Target, a sensor of an ECF-type sigma factor from unclassified Flavobacteriaceae (possibly one domain of it): MKTKTPYLLLLLAGVLISNTVWSQEEKSRFEELKAWKLSYIIENTEMNSKELEAYKCIFEDYENAYHNEIWTKVRQMRKALRKSMDTLDTASASAYISKLDAFEIKGLEMKHERNERLLKKISPKKVLNILYQEKRFDQELLNRIKNKSKKRK

Starting design, a 63-residue minibinder: MTENEKLLKEAKEELLLIDMQAGGPIDYDDDSDDVSPETVRAYIDLAIRMADEYQEILNSSFF

A model of the two together, with the target as the first chain:
């Protein structure tokens, strides 16, 4: 038997080391973004201590689940699709479309469930304001990126 | 770390943050070791364009 196994182990080790470093950096950025978003929402909404404890829990559960079950998997699929696009056959293309559709549907279902959990603990008017402030956070993030990037040019 | 290495790293991080919030087709070459001013500028320009595009989507949404 040729020494293919040692080369495969070295290749897998290289991939694992690279993925670990890259995964840790992405995880760090996600945790920073999550913390910033949470602080922004808390600072721009009025919640009593019970509502705040409920919101933090629901926020953490949703953000972690969406990141792990949707965002990460879709990102991996996009990277794989980029590598295979030139040789993709009809069956594989159909499979990608079906998987992407399924992730989008699941994402909407997770958001709906998150909103239903909020409504059990927080009044509808406050939940509506939370949704609005989440949108405002996205605008603030994008404004900061644009302003910082333009200064670096 | 050189200035160009810092700028490239920051632009890639900004693209990552946009992708986390927008879920858009942010596809760029993570494998590039090229820190030339031309490559750094291209990544900065990409981050600005993606932020503009996502902001337009946000501005047209209900919230």
């Amino acid at each position: 038997m040729k020494t293919k196994t040692p080369y495969l182990l070295l290749l897998l080790a290289g991939v694992l080391i690279s993925n670990t470093v890259w995964s840790q950096e992405e995880k760090s950025r996600f945790e920073e973004l999550k913390a910033w978003k949470l602080s922004y929402i808390i600072e721009n909404t009025e919640m009593n201590s019970k509502e705040l404890e409920a919101y933090k829990c629901i926020f953490e559960d949703y953000e972690n689940a969406y990141h792990n079950e949707i965002w990460t998997k879709v990102r991996q699929m996009r990277k794989a699709l980029r590598k295979s696009m030139d040789t993709l056959d009809t069956a594989s293309a159909s499979a990608y479309i079906s998987k992407l559709d399924a992730f989008e549907i699941k994402g909407l279902e997770m958001k709906h469930e998150r909103n239903e959990r909020l409504l059990k603990k927080i009044s509808p008017k406050k939940v509506l304001n939370i949704l609005y402030q989440e949108k405002r956070f996205d605008q603030e993030l994008l404004n900061r990126i644009k302003n910082k990037s333009k200064k670096r040019k | 770390m050189t200035e160009n290495e810092k700028l490239l790293k920051e632009a890639k991080e900004e693209l990552l943050l946009i992708d986390m919030q927008a879920g858009g087709p942010i596809d760029y070459d993570d494998d590039s070791d090229d820190v030339s001013p031309e490559t750094v500028r291209a990544y900065i320009d990409l981050a600005i364009r993606m932020a503009d595009e996502y902001q337009e989507i946000l501005n047209s949404s209900f919230f």

The site is almost entirely helical. Hydrophobic target residues, including Phe30, Leu33, Trp71, Leu141, Leu142 and Ile145, lie among many lysines and arginines. The binder meets them with helix 1, helix 2, the acidic loop between them and its C-terminal tail. Every structure and binding outcome here comes from computation, not experiment. Each mutant is compared with the working design, the best one so far.

## D19H

Asp19, in binder helix 1, rests against target Trp71, makes a backbone hydrogen bond to it, and forms salt bridges with target Arg75 and Arg78. Histidine here is predicted to be deleterious. Only the backbone bond survives, suggesting that a mostly neutral ring cannot replace a carboxylate beside these arginines. Asp19 stays.

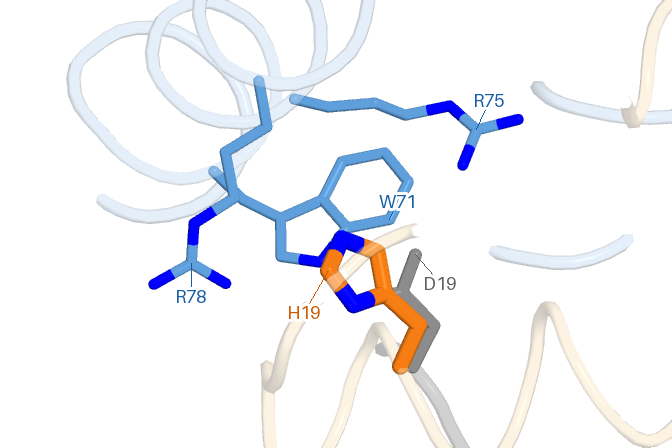
D19H beside target Trp71, Arg75 and Arg78, with the old side chain gray, the new one orange and target residues blue. Here and below, any dashes link polar atoms that lie close in one sampled model; a bond that most other predictions lack is treated as absent in the text.

## K9E

Binder Lys9, in helix 1, only grazes target Glu25. Reversing its charge leaves predicted binding essentially unchanged. Glu9 finds no stable partner, so the position seems peripheral, and the lysine is retained.

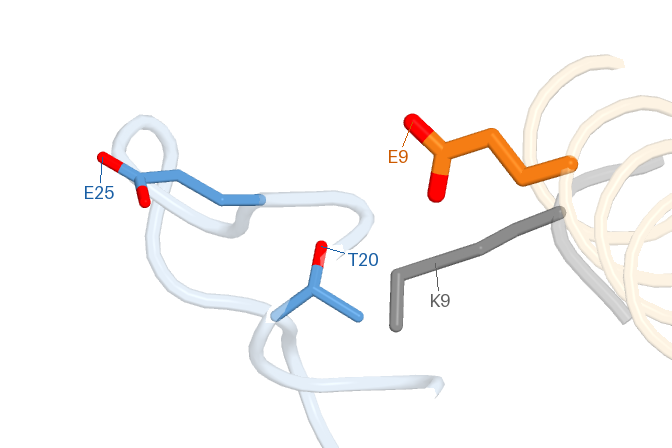
K9E with target Thr20 and Glu25.

## I18L

Ile18 of binder helix 1 lies against target Leu142 and Ile145. The swap to its isomer is predicted to be neutral. Leu18 keeps Ile145 but lets go of Leu142, which binder Gln55 now touches amid other small shifts. An equally large hydrophobe apparently serves about as well, and the working design keeps isoleucine.

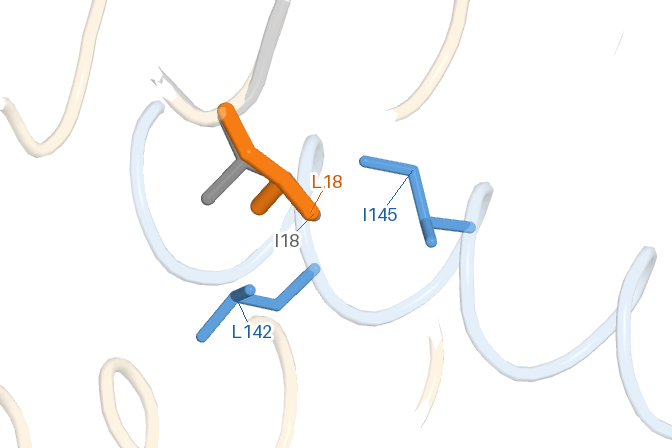
I18L against target Leu142 and Ile145.

## L7V and F63A

Binder Leu7, in helix 1, leans on target Arg152, while the terminal Phe63 contacts target Leu128 and Tyr132. Shrinking both is computed to be unfavorable, and the pair is dropped. Val7 still reaches Arg152. Ala63 makes no lasting contact, though binder Phe62 steps in at target Tyr132 and Lys135, and helix 2 loses some contacts. This mutant alone cannot apportion the cost.

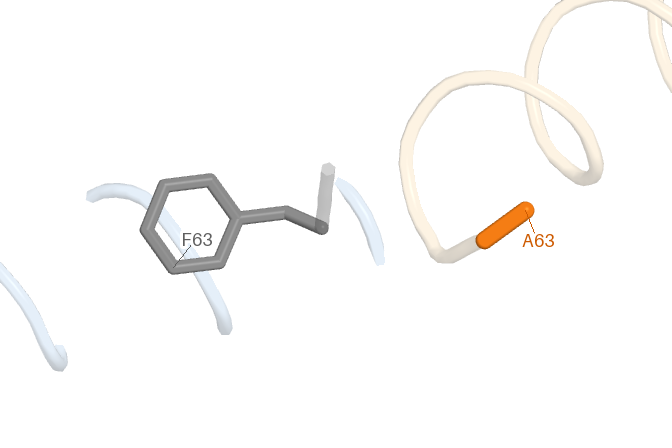
F63A, with the old binder laid onto the new pose and no target residue near enough to draw.

## Q21E

Gln21, in binder helix 1, touches target Leu33 and Leu141 and hydrogen-bonds to target Asp138. With glutamate, predicted affinity rises, and this becomes the working design. Glu21 keeps both leucines, adds target Phe137 and forms a salt bridge with target Lys37. That new pairing probably outweighs having a like charge close to Asp138.

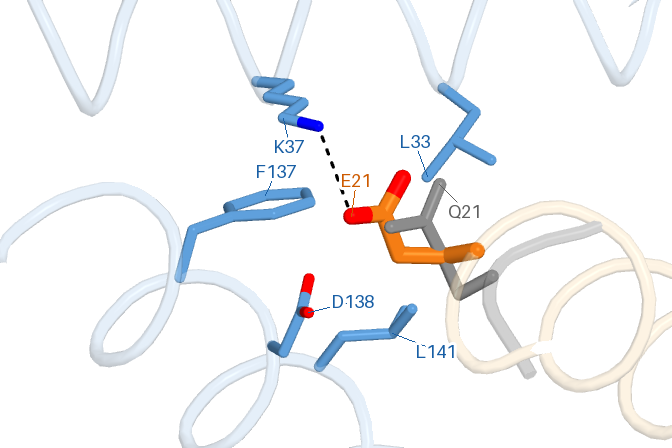
Q21E among target Leu33, Lys37, Phe137, Asp138 and Leu141.

## Q55M

In helix 2, binder Gln55 touches target Leu142 and hydrogen-bonds to target Asn143 and Lys146. Methionine is predicted to be beneficial and is carried forward. Met55 gives up those bonds and settles against target Gln139 and Leu142. Exposed hydrogen bonds compete with water and often contribute little, so covering the leucine with a flexible nonpolar chain may be the better bargain.

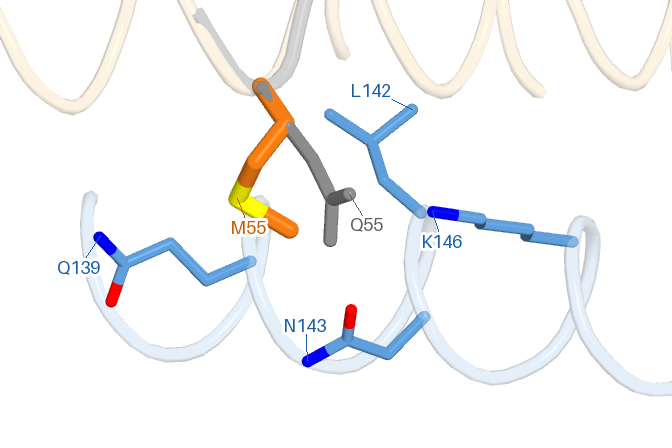
Q55M with target Gln139, Leu142, Asn143 and Lys146.

## F63W

Binder Phe63 now lies against target Leu128, Leu131 and Tyr132, with a backbone hydrogen bond to target Lys135. Predicted binding is about the same with tryptophan. The larger ring covers much the same patch and touches Lys135 without the backbone bond. Extra aromatic surface seems to buy nothing here, so Phe63 remains.

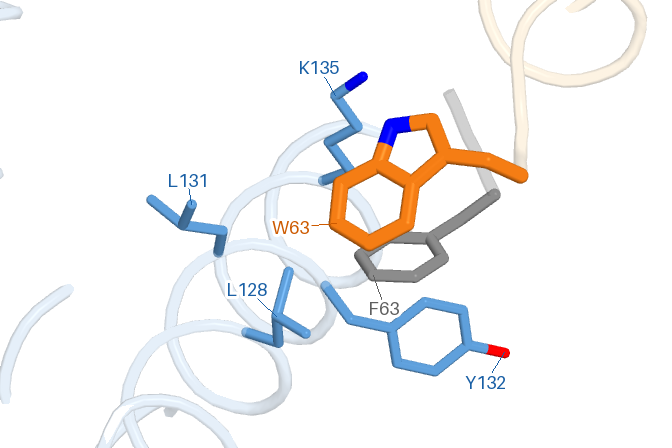
F63W beside target Leu128, Leu131, Tyr132 and Lys135.

## D29Q and I44E

Asp29, in the binder's loop, brushes target Arg82, and Ile44, in helix 2, contacts target Ser149 and Lys153. Together the substitutions reduce predicted binding, and neither is kept. Gln29 rests against Arg82, while Glu44 trades its old partners for a salt bridge with target Arg152. Binder Glu14, Pro25 and Ile48 each lose a contact too. The new bridge may not repay the lost packing, although removing the loop's charge could also matter.

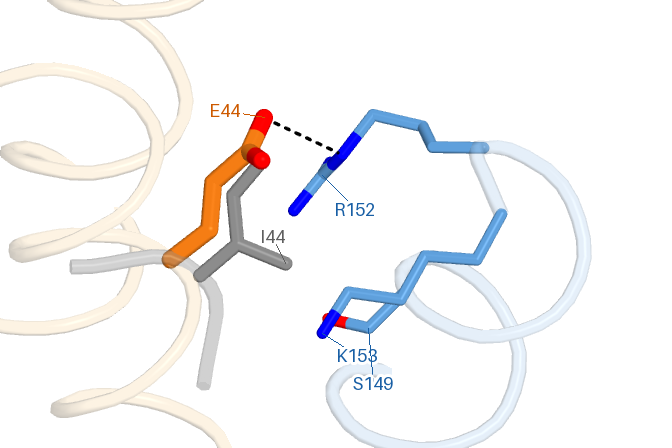
I44E near target Ser149, Arg152 and Lys153.

## F63A

This mutant removes only the ring of binder Phe63, which sits on target Leu128, Leu131 and Tyr132. The substitution is predicted to be neutral and is not adopted. Ala63 loses its hold, but binder Phe62 again takes up Tyr132, perhaps compensating. That points toward L7V as the cost in the earlier pair, though the background has since changed.

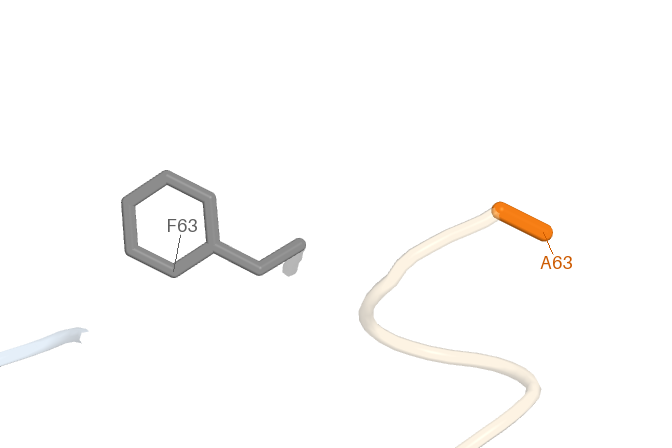
F63A alone, with the old binder overlaid on the new pose and no target residue within drawing range.

## I18V and D45L

Binder Ile18 spans target Leu142 and Ile145, and Asp45, in helix 2, forms a salt bridge with target Lys153. Predicted affinity falls sharply when both are replaced, so the working design stands. Val18 no longer reaches Ile145, Leu45 scarcely meets Lys153, and binder Ile44 also leaves that lysine. Thinner hydrophobic packing and the broken charge pair are both plausible causes.

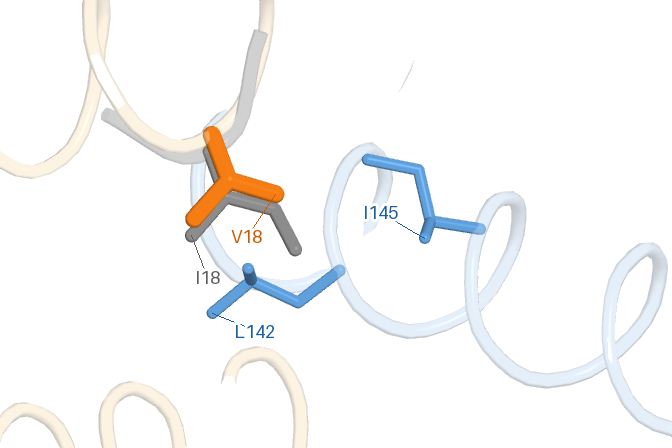
I18V next to target Leu142 and Ile145.

## L7M and I18T

Both positions are in binder helix 1, Leu7 against target Arg152 and Ile18 against target Leu142 and Ile145. The combination is computed to be strongly unfavorable and is discarded. The mutant cannot be placed reliably on the target, so there are no new contacts to read. A small polar threonine would suit that hydrophobic patch poorly, but Met7 cannot be cleared.

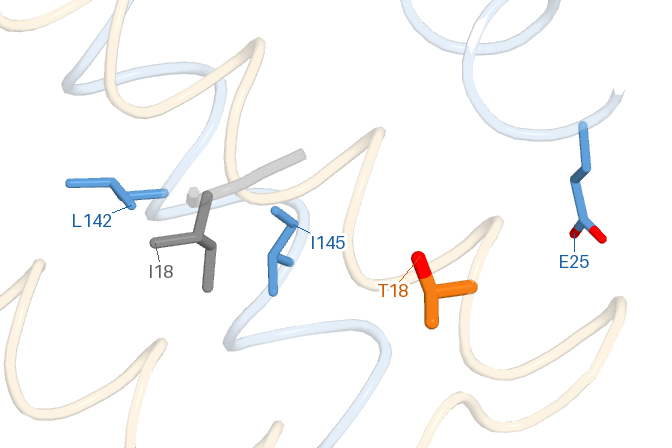
I18T, with the mutant laid onto the earlier design's pose, near target Glu25, Leu142 and Ile145.

## M20V and A51V

From helix 1, binder Met20 reaches target Glu26, Phe30, Leu33 and Trp71. From helix 2, Ala51 touches target Leu142 and Lys146. With valine at both, predicted binding is greatly reduced, and the mutant is set aside. Val20 retains only Leu33 and Trp71. Val51 adds target Ile145, yet binder Ile44 loses its contacts. A short branched residue probably underfills the methionine's space, and extra bulk at 51 may displace helix 2.

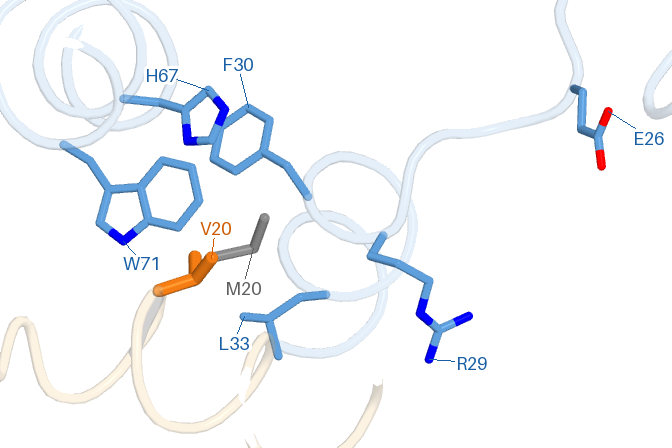
M20V among target Glu26, Arg29, Phe30, Leu33, His67 and Trp71.

## E14D and A47V

Glu14 in binder helix 1 touches target Ile145, hydrogen-bonds to Ser149 and pairs with Arg152. Binder Ala47, in helix 2, just skims that serine. This pair is computed to be favorable, and both substitutions enter the working design. Asp14 loses the serine bond but bridges target Lys148 as well as Arg152, while Val47 only brushes Ile145 and Ser149. The added salt bridge is an appealing explanation, though neither substitution is tested alone.

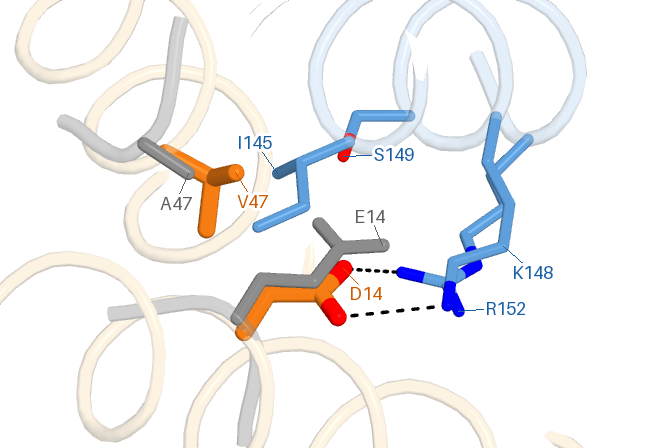
E14D and A47V with target Ile145, Lys148, Ser149 and Arg152.

## L16Y and A51W

Binder Leu16, in helix 1, lies against target Arg29 and Trp71, and Ala51 now makes only glancing contact with target Leu142 and Lys146. Aromatics at both are predicted to be strongly deleterious and are not retained. Tyr16 adds target Arg75, and Trp51 presses on Leu142 and Lys146, hydrogen-bonding to the leucine's backbone. However, binder Leu17 leaves target Leu33, and binder Ile44 again disengages. The rings may wedge the binder out of position despite their local gains.

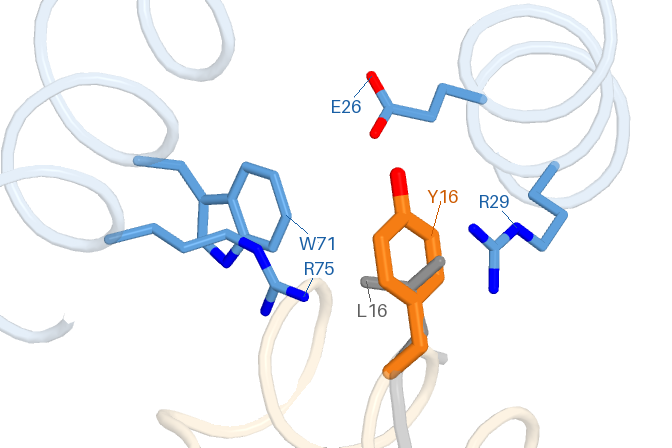
L16Y beside target Glu26, Arg29, Trp71 and Arg75.

## A22L and D30P

Neither binder Ala22, in helix 1, nor Asp30, in the loop, has a steady target partner in the working design. Predicted binding is improved by the two substitutions, and both are carried forward. Leu22 reaches target Asp138 and Leu142. Pro30 meets target Lys79, which also gains a salt bridge from binder Asp31, while binder Asp29 settles against target Arg82. Leucine may extend the hydrophobic cover and proline may stiffen the loop, but their shares cannot be separated.

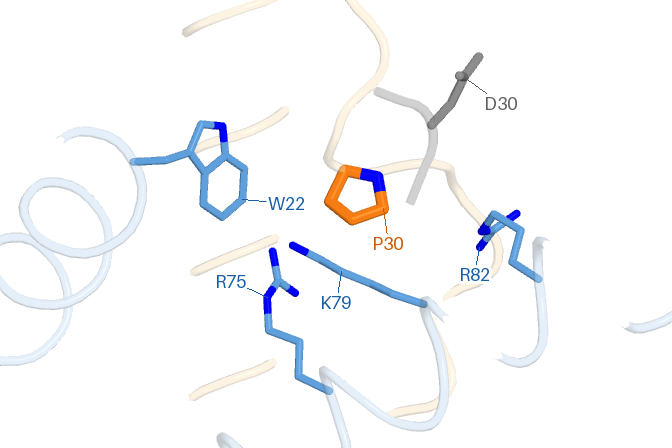
D30P, with the old binder laid onto the new pose, near target Trp22, Arg75, Lys79 and Arg82.

## D29E and I48R

Binder Asp29 now rests on target Arg82, and Ile48, in helix 2, on target Ser149 and Lys153. Predicted affinity falls with this pair, which is left behind. Glu29 gains a salt bridge to Arg82 and Arg48 hydrogen-bonds to Ser149, but binder Asp45 loses its bridge to Lys153, and binder Pro30 leaves target Lys79. An arginine may be unwelcome on so basic a surface, though the longer loop residue could contribute.

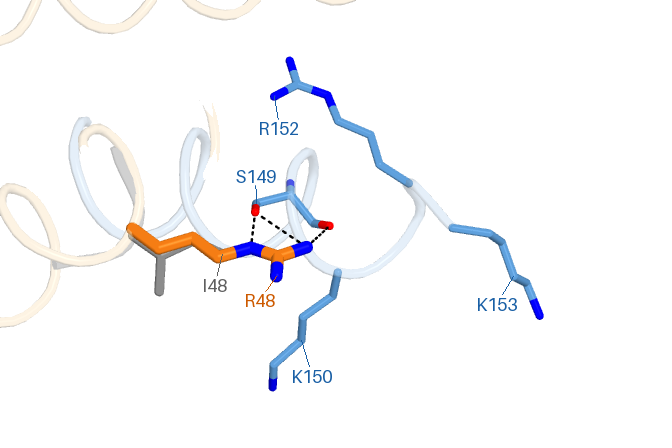
I48R with target Ser149, Lys150, Arg152 and Lys153.

## L17W

Leu17, in binder helix 1, contacts target Leu33. Tryptophan leaves predicted binding effectively unchanged, so leucine stays. Trp17 spreads across target Arg29, Glu32, Leu33, Trp36 and Leu141 and hydrogen-bonds to the Arg29 backbone. There is evidently room for it, but the contacts do not explain why it brings no gain.

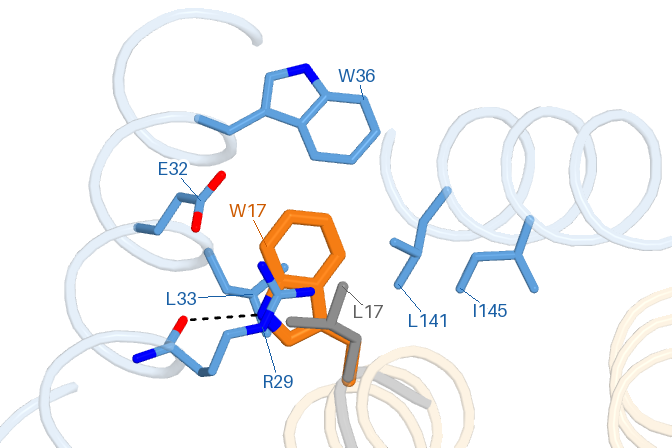
L17W among target Arg29, Glu32, Leu33, Trp36, Leu141 and Ile145.

## D14I and Y28H

Binder Asp14 touches target Ile145 and bridges target Lys148 and Arg152. In the binder's loop, Tyr28 makes a backbone hydrogen bond to target Arg82. Replacing both is computed to be highly unfavorable, and neither change is kept. His28 preserves the backbone bond, whereas Ile14 keeps only Ile145, and binder Ile18 slips off target Leu142. The lost salt bridges are the likelier cause, although an effect of His28 on the loop remains possible.

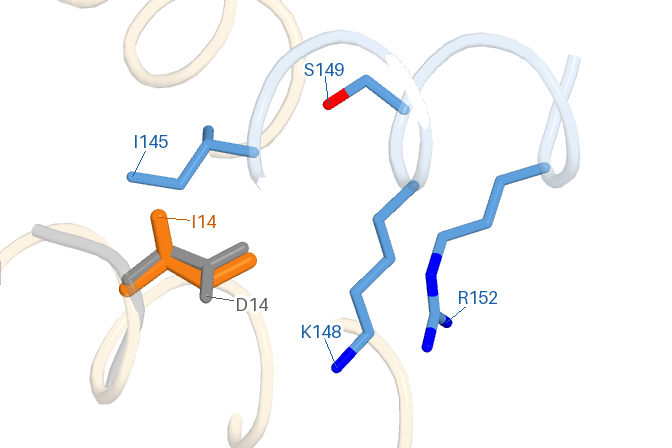
D14I facing target Ile145, Lys148, Ser149 and Arg152.

## I26T

Ile26, in the binder's loop, is in marginal contact with target Arg82. Threonine is predicted to be neutral and is not taken up. Thr26 rests against target Arg78 instead, suggesting that this position does not need a hydrophobe.

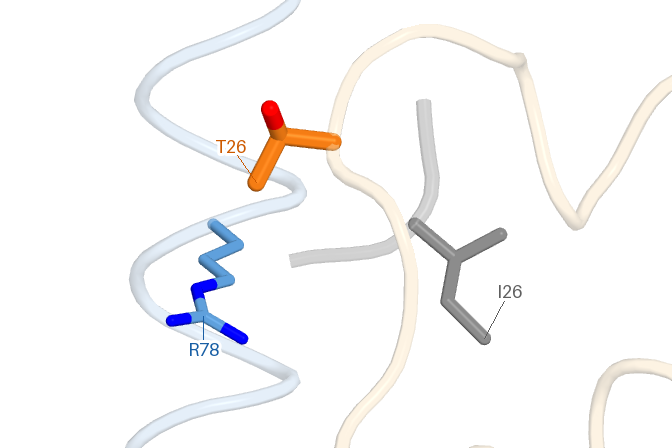
I26T beside target Arg78.

## The resulting design

The best design overall carries E14D, Q21E, A22L, D30P, A47V and Q55M. Its predicted binding is greatly improved over the start, and its interface is modelled with confidence.

Final sequence: MTENEKLLKEAKEDLLLIDMELGGPIDYDPDSDDVSPETVRAYIDLVIRMADEYMEILNSSFF

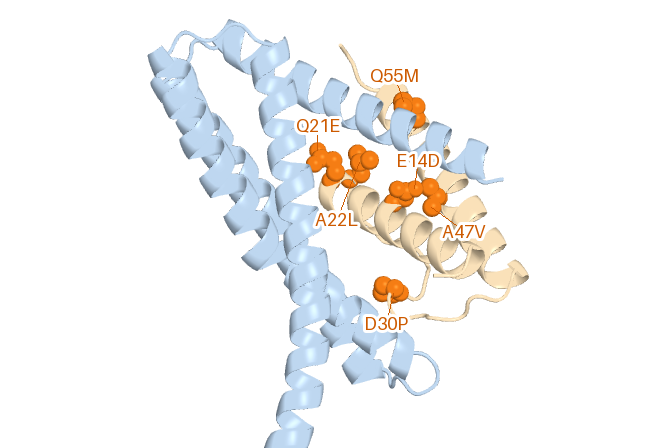
The whole final complex, with the target pale blue, the binder pale orange and side chains that differ from the start as orange spheres.

## What this target wants

The predictions favor a hydrophobic center flanked by well-placed acids, with helix 1 carrying much of the interface. Binder position 20 appears to need a long nonpolar chain for target Phe30, Leu33 and Trp71, and position 18 an isoleucine or leucine for the Leu142 and Ile145 patch. Met55, and possibly Leu22, usefully cover target Leu142.

The clearest charge preferences are binder Asp19 beside target Arg75 and binder Glu21 beside target Lys37. Paired substitutions also support an acid at 14 for target Lys148 and Arg152 and, more tentatively, one at 45 for target Lys153. Pro30 accompanies a better-engaged loop. Binder positions 9, 17, 26 and 63 tolerate the changes tried.

The predictions argue against removing those acids, shrinking binder residues 7, 18 or 20, adding bulk at 16 or 51, and charging the isoleucines at 44 and 48. Most of these cautions come from double mutants, so they are less certain for any one position. New contacts are no guarantee of predicted gain, especially when established ones are lost elsewhere.